Interviewer: What is the target, and where does the binder sit on it?

Designer: It is an Fe-S cluster formation protein from Cytophaga. The site is mostly beta strands, offering backbone hydrogen bonds beside a hydrophobic patch with charged residues around it. Every structure and binding outcome here comes from computation, not from experiment.

Interviewer: The target sequence is: MPAFHQSILPLSITQLALNQIAFIKATKNIPEGYGLRVGVRGSGCSGTSFVLGFDQKKDGDNEYLVEGLPVYIEKKHVLYVAGVELDYEDSEEVTGFIFNTDAPA

The starting design, a 92-residue minibinder, is: MSLAERIADAAVREVVEDGEYRDWPEIVVIMRLRVGGREYPIHNVEIFRESEDEWRATVRFRDGNIVVEAVFRVRKDGSLELLEFEERRLPQ

Predicted starting complex, target first:
């Protein structure tokens, strides 16, 4: 196959986050064929809640492939997640996924 | 009930309010909560199904030097029961 440009993911996902996502998928009851949904929840005026979930592709999604993992982002959410970094921390100080919303300018 | 317990309860209630957790295998929500004019910048709410009508929600956040983890039972009607609560002070 000739090399070609892959679709550009609008957010960054660190290797630590990818590893944790794969671990959850392997150890929880996530249906086969589900990919990662990244979105936002709530009003944009009063604050931001980012949502991760496992889901199937739906109408209105952009689809991306990240190291074999399908990633779905609704087209209407793309601007809200653009430039955000999804990370994972497992330390004495922090345990969990981290969304970095203050992306470098 | 302590301030940290109230924050943990509010975080889980916000995630479960619309009932979507019942249809998803797992949800992680990052929230910014304002209590008394203060925001709590890092937290997770993870929800997993444990049985036919019960889910387990784990909320984790940090308030300054204090790391908080709380575990709730979530029922199909959205009611919550605190199962575990832990605060740990980090070294300065």
């Amino acid at each position: 196959m000739p090399a070609f440009h892959q679709s550009i993911l609008p957010l960054s996902i660190t290797q630590l986050a990818l590893n944790q996502i794969a671990f959850i998928k392997a150890t929880k009851n996530i249906p086969e064929g589900y990919g990662l949904r990244v979105g936002v929840r709530g009003s944009g005026c009063s604050g931001t809640s980012f949502v991760l979930g496992f889901d199937q592709k739906k109408d209105g999604d952009n689809e991306y492939l990240v190291e074999g993992l399908p990633v779905y982002i609704e087209k209407k959410h793309v601007l809200y997640v653009a430039g955000v970094e999804l990370d994972y921390e497992d330390s004495e100080e922090v345990t969990g996924f981290i969304f970095n919303t203050d992306a470098p300018a | 009930m302590s301030l940290a317990e109230r924050i943990a309860d509010a975080a889980v209630r916000e995630v479960v309010e619309d009932g979507e957790y019942r249809d998803w295998p797992e949800i992680v929500v990052i929230m910014r909560l304002r209590v008394g004019g203060r925001e709590y910048p890092i937290h997770n709410v993870e929800i997993f199904r444990e049985s036919e009508d019960e889910w387990r929600a784990t909320v984790r956040f940090r308030d300054g030097n204090i790391v908080v983890e709380a575990v709730f039972r979530v029922r199909k009607d959205g009611s919550l029961e605190l199962l575990e609560f832990e605060e740990r002070r980090l070294p300065q």

How do they meet?

Designer: Val28 and Ile30, on the binder's first strand, pair backbone to backbone with target Leu52 and Phe50. Binder Asp18 forms a salt bridge with target Arg41, and binder Asn44 hydrogen-bonds to the backbone of target Phe97. This design is the reference until a variant outranks it and takes its place.

Interviewer: What happens with I27V/N44Y/L90R?

Designer: Predicted affinity is lower. Binder Arg90, in a loop, adds a hydrogen bond to the backbone of target Glu92, but the smaller Val27 only grazes target Val51, and Tyr44 gives up the asparagine's hold on target Gly96 and Phe97. Packing on target Lys28 and Thr95 also disappears. The losses probably outweigh the gain, though no single edit can be blamed.

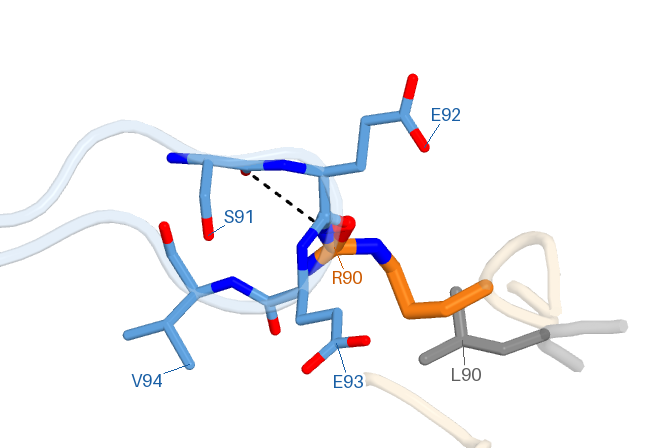
L90R near target Glu92 and Glu93, with the old binder overlaid on the new pose, the old side chain gray, the new one orange and target residues blue. Each close-up shows one of several predicted models, with close polar atoms joined by dashes; only those that persist from model to model count as bonds in the text.

Interviewer: And I27L alone?

Designer: The modelled interface improves, and this becomes the reference. Binder Ile27 rests against target Val51, whereas leucine only brushes it, and nearby binder Val29 gains packing on target Arg41. Moving the side chain's branch away from the backbone may let the first strand settle more favorably.

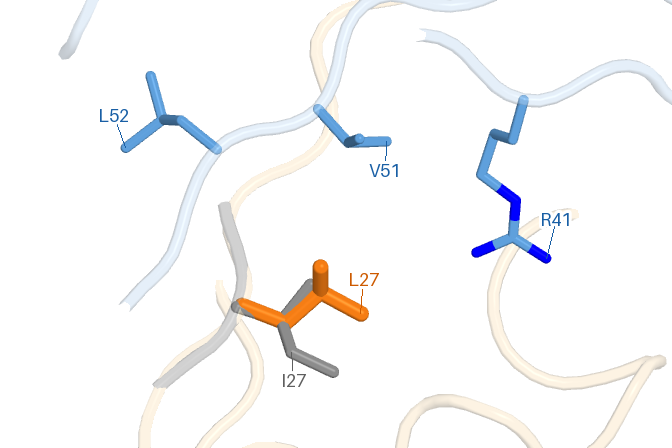
I27L with target Arg41, Val51 and Leu52.

Interviewer: What about R88E, on the binder's fifth strand?

Designer: It is predicted to bind worse. The arginine donates a hydrogen bond to the backbone of target Glu92, while glutamate finds no lasting contact and may be repelled by that acidic loop. Binder Trp24 gains packing on target Phe54, but binder Val28 and Val29 lose theirs on target Leu52 and Arg41.

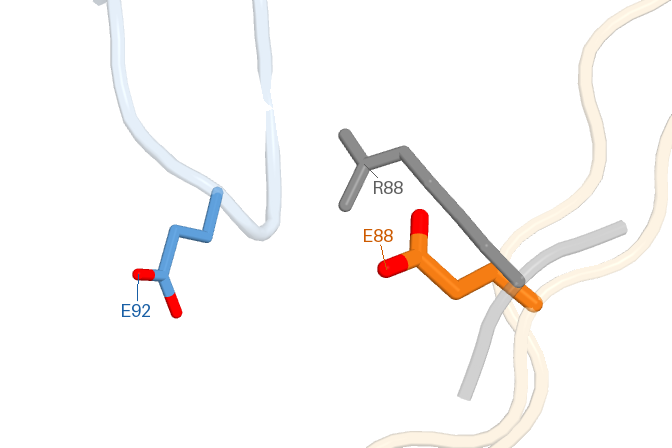
R88E with target Glu92.

Interviewer: How does R32L fare?

Designer: The modelled interface deteriorates. Arginine and leucine alike only skim target Ser46 from the first strand, so the contacts don't explain the drop.

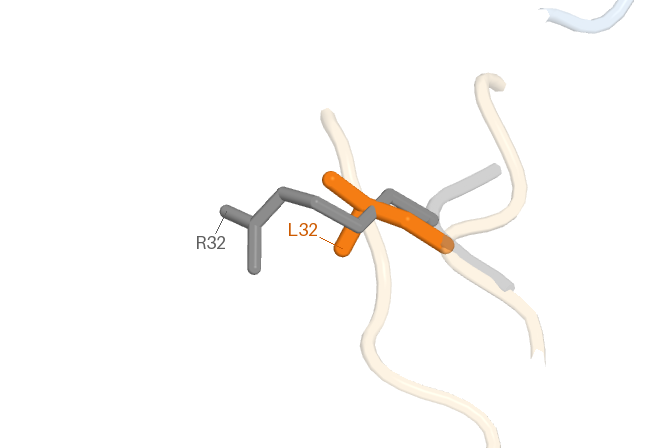
R32L, with no target residue near enough to draw.

Interviewer: What does H43F/R60S/L90N do?

Designer: It lowers predicted affinity. Binder His43, on the second strand, lies against target Val94 and Ile98 and hydrogen-bonds to the Thr95 backbone. Phenylalanine, whose ring has no polar atoms, keeps none of that. Binder Ser60 trades packing on target Thr95 for a hydrogen bond, and Asn90 hardly reaches target Glu93, which binder Arg62 now leans on. Losing the histidine is a plausible cause, but it isn't isolated.

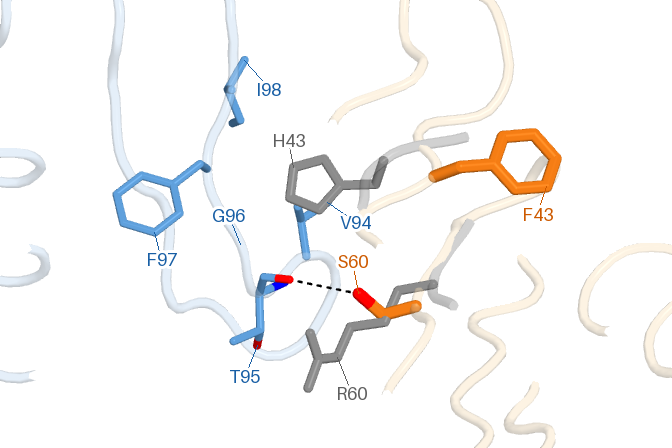
H43F and R60S with target Val94, Thr95 and Ile98.

Interviewer: And R62Y, on the third strand?

Designer: That variant is predicted to bind worse. A glancing contact with target Glu93 gives way to packing on target Val94. Perhaps a positive charge near the acidic loop is worth more than the ring's added contact.

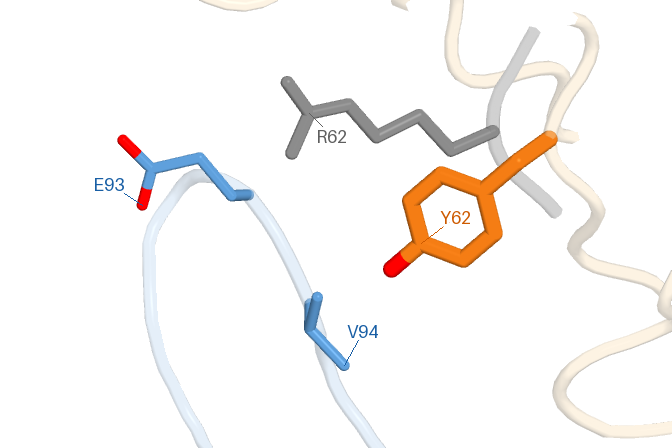
R62Y with target Glu93 and Val94.

Interviewer: What comes of V28I/I30L/F48L?

Designer: Predicted affinity is lower, although the strand pairing survives. Binder Leu30 spreads over target Leu52, Phe97, Ile98 and Phe99, while Ile28 loses the valine's packing on Leu52. Binder position 48 stays at the fringe of target Lys28. The reshaped first-strand side chains may compete for room, though the edits can't be separated here.

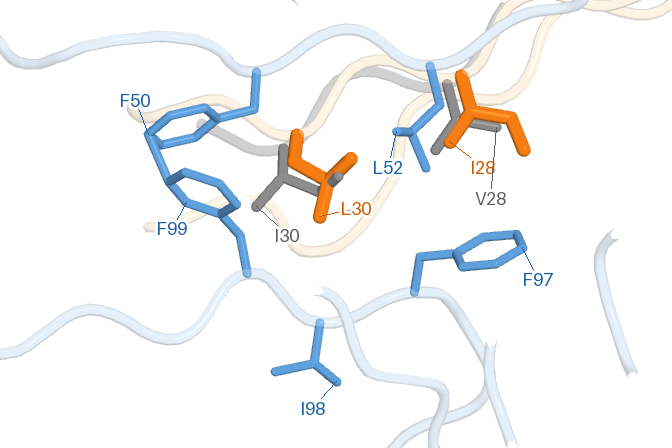
I30L and V28I with target Phe50, Leu52, Phe97 and Phe99.

Interviewer: How about N44L?

Designer: The modelled interface deteriorates. Binder Asn44, on the second strand, sits against target Gly96 and bonds to the Phe97 backbone. Leucine holds neither contact, and packing on target Arg41 and Thr95 is lost as well. Since leucine is similar in size, the polar amide seems to be what matters.

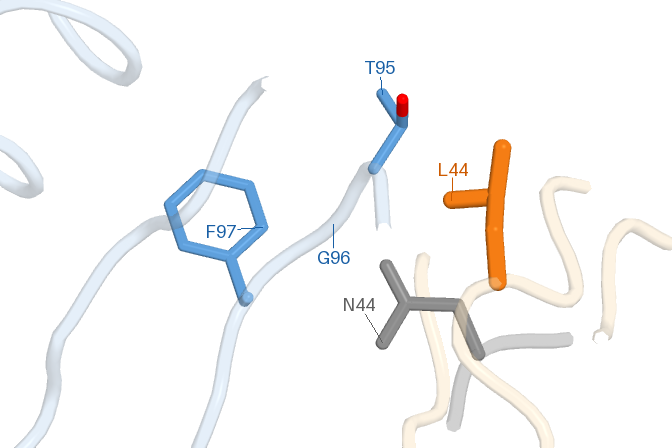
N44L with target Thr95, Gly96 and Phe97.

Interviewer: And E14L/D18Y/R60Y?

Designer: It is predicted to bind far worse. In the reference, binder Glu14 on the helix hydrogen-bonds to target Ser43 and Ser46, Asp18 in the following loop pairs with target Arg41, and Arg60 rests on target Thr95. The variant can't be placed reliably on the target, so its contacts are unknown. Removing those polar anchors together may be the cause.

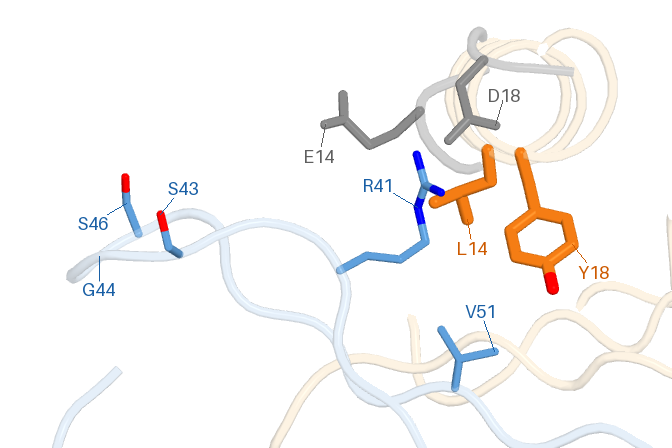
E14L and D18Y with target Arg41, Ser43 and Ser46.

Interviewer: What does L27E give?

Designer: Lower predicted affinity, so Leu27 stays. Glutamate lies against target Val51 more fully than leucine does, but binder Val15 loses its backbone hydrogen bond to target Arg41, and binder Val28 and Val29 lose packing. As with isoleucine, closer contact here seems to come at the neighbors' expense.

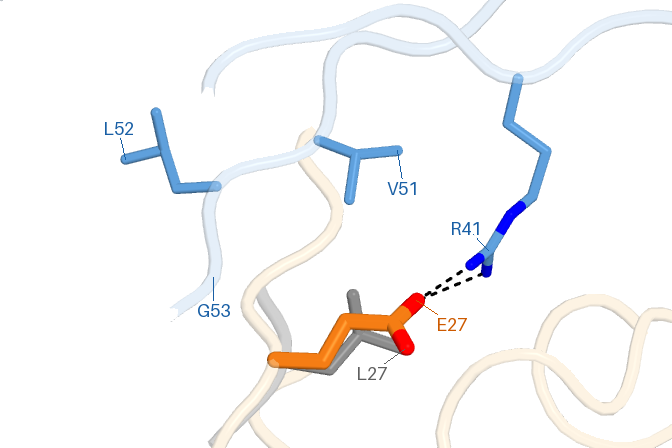
L27E with target Arg41, Val51, Leu52 and Gly53.

Interviewer: What about E26W, on the first strand?

Designer: Predicted affinity is far higher, and this variant becomes the reference. Glutamate merely skirts the target, whereas tryptophan nestles against target Ile24, Leu52, Gly53, Phe54 and Phe97 and pairs its backbone with that of Phe54. Binder Trp24 also gains contact with Phe54. The large ring probably covers a hydrophobic patch that a carboxylate suits poorly, while helping to extend the strand pairing.

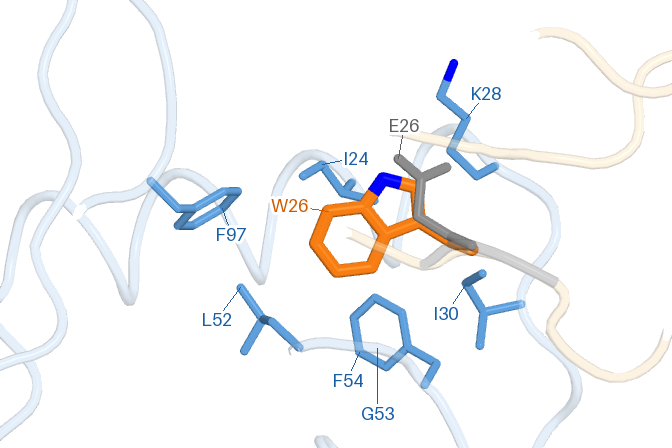
E26W with target Ile24, Leu52, Phe54 and Phe97.

Interviewer: And D9E, in the helix?

Designer: Predicted affinity is about the same, and the reference stands. Neither side chain has a lasting contact with the target, and the charge is conserved.

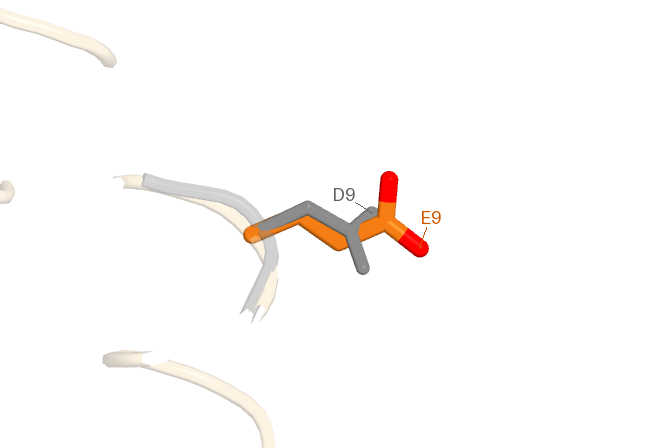
D9E, with no target residue near enough to draw.

Interviewer: How does I30T fare?

Designer: The modelled interface comes out about level, so the edit isn't kept. Threonine retains the pairing with target Phe50 and packing on Phe99, loses packing on Phe97 and Ile98, and adds hydrogen bonds to Ser49 and the Phe50 backbone. Polar gains appear to offset hydrophobic losses.

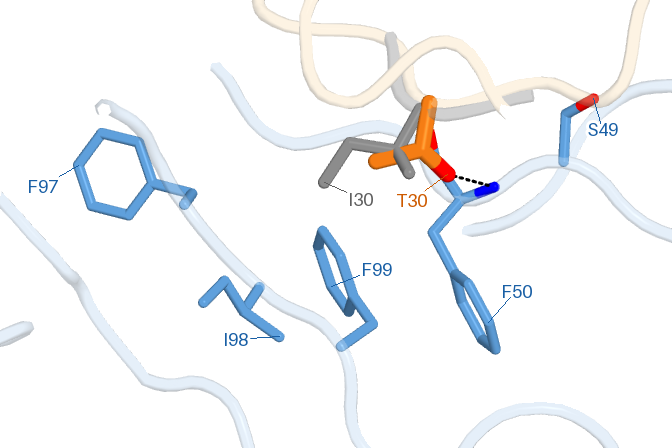
I30T with target Ser49, Phe50, Phe97 and Phe99.

Interviewer: What happens with W24V/N44T/R88F?

Designer: It is predicted to bind worse. In the binder's loop, Trp24 covers target Arg37, Gly53 and Phe54, while valine meets only Asp55. Binder Thr44 scarcely reaches target Phe97, and Phe88 cannot make the arginine's hydrogen bond to target Glu92. Each edit removes something, and new packing by binder Leu27 and Val29 on target Val51 apparently doesn't compensate.

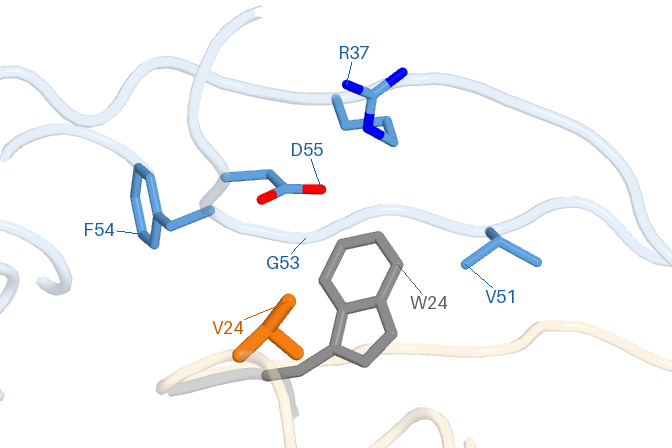
W24V with target Arg37, Gly53, Phe54 and Asp55.

Interviewer: And I30T/M31L/L33A, all on the first strand?

Designer: This variant is predicted to bind better, and all three edits enter the reference. Binder Thr30 makes the same trade as before. Leu31, like methionine, just grazes target Ser49, and binder position 33 has no stable contact either way. Since I30T alone is neutral, the gain seems to need one or both of its companions, but the contacts don't show why.

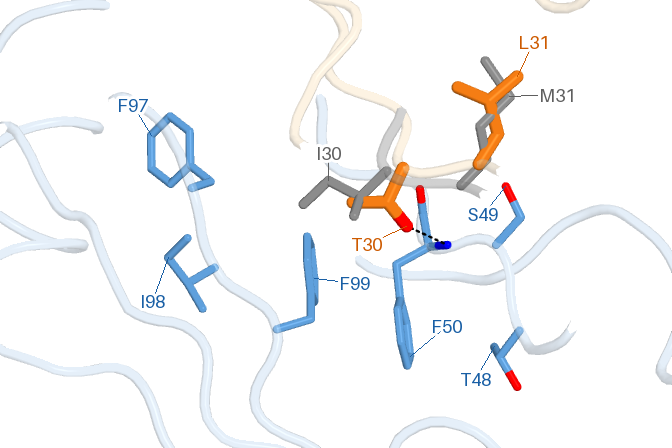
I30T and M31L with target Thr48, Ser49, Phe50 and Phe99.

Interviewer: What does E14D/T30D/R60A do?

Designer: The modelled interface deteriorates. Binder Asp14 gains a salt bridge and a backbone hydrogen bond with target Arg41, and binder Asn44 adds packing on target Phe97. However, Asp30 lacks the threonine's side-chain bond to the target's Phe50 backbone, and Ala60 no longer reaches target Thr95. A charge beside target Phe99 may also be costly, though the blame can't be apportioned.

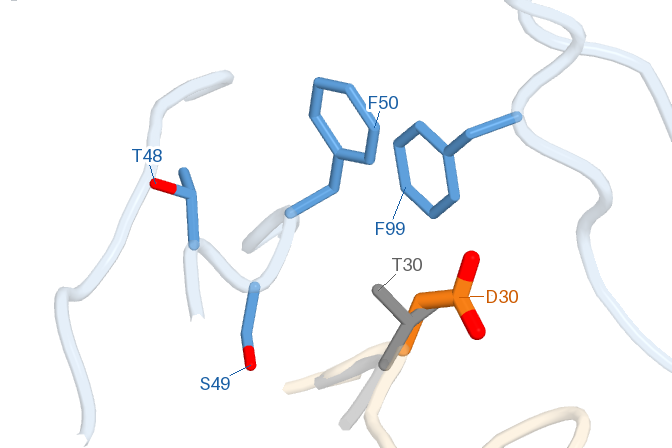
T30D with target Ser49, Phe50 and Phe99.

Interviewer: How about F48D, on the second strand?

Designer: There is little change in predicted affinity, so Phe48 stays. Packing against target Lys28 becomes a salt bridge with it, while binder Val28 loses contact with target Phe97. Lysine offers both a greasy stem and a charged tip, which may explain why either partner serves.

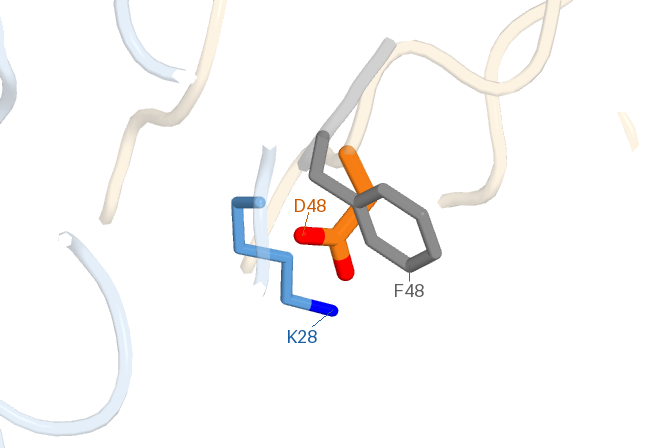
F48D with target Lys28.

Interviewer: And T30L?

Designer: Predicted affinity is lower. Leucine keeps the strand pairing and adds packing on target Ile98, and binder Arg62 gains a salt bridge with target Glu93, but the threonine's extra hydrogen bonds to target Ser49 and Phe50 vanish. Isoleucine does about as well as threonine without those bonds, so shape may matter too: both branch close to the backbone, which suits a strand.

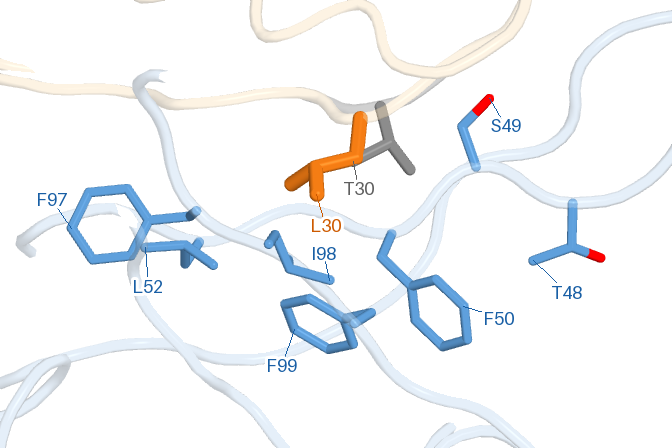
T30L with target Ser49, Phe50, Ile98 and Phe99.

Interviewer: What comes of I7V, in the helix?

Designer: It is predicted to bind about equally well, and the reference is unchanged. Neither residue engages the target steadily. Binder Val28 loses its packing on target Phe97, at no evident cost.

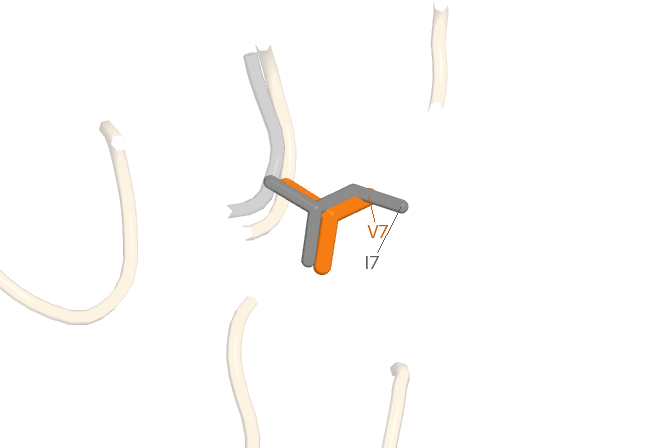
I7V, with no target residue near enough to draw.

Interviewer: Which design is best overall?

Designer: The one carrying E26W/I27L/I30T/M31L/L33A. It is predicted to bind far better than the start, and its interface is modelled with confidence.

Its sequence is: MSLAERIADAAVREVVEDGEYRDWPWLVVTLRARVGGREYPIHNVEIFRESEDEWRATVRFRDGNIVVEAVFRVRKDGSLELLEFEERRLPQ

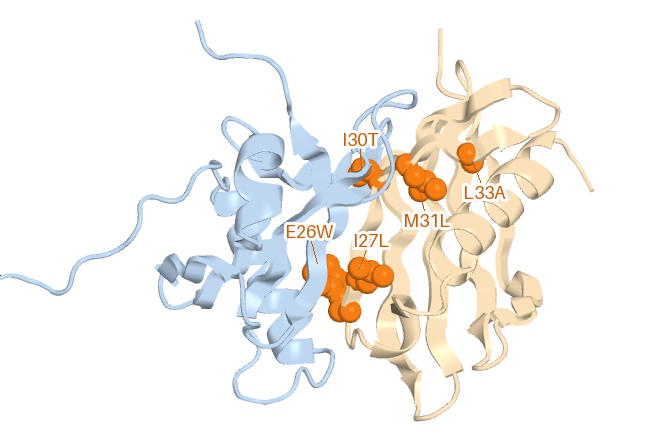
The whole final complex, with the target pale blue, the binder pale orange and side chains that differ from the start as orange spheres.

Interviewer: So what does this target want from a binder?

Designer: The predictions favor a strand that pairs with target Phe54, Leu52 and Phe50 through binder positions 26, 28 and 30. They favor a large aromatic at 26, where tryptophan gives the biggest gain, with valine retained at 28 and a beta-branched threonine or isoleucine at 30. Leucine does best at 27 despite touching little.

Around that strand, they favor keeping the amide of binder Asn44 at the target's Phe97 backbone, and binder Arg62 and Arg88 near the target's acidic loop. Binder Asp18, Trp24, His43 and Arg60 also look worth keeping, though that evidence comes only from combined edits. Position 48 accepts either a ring or an acid against target Lys28.

They disfavor glutamate at binder positions 27 and 88, leucine at 30, 32 and 44, and stripping several polar anchors at once. Extra packing at one residue is no guarantee of higher predicted affinity, especially when hydrogen bonds or neighboring contacts are lost in exchange.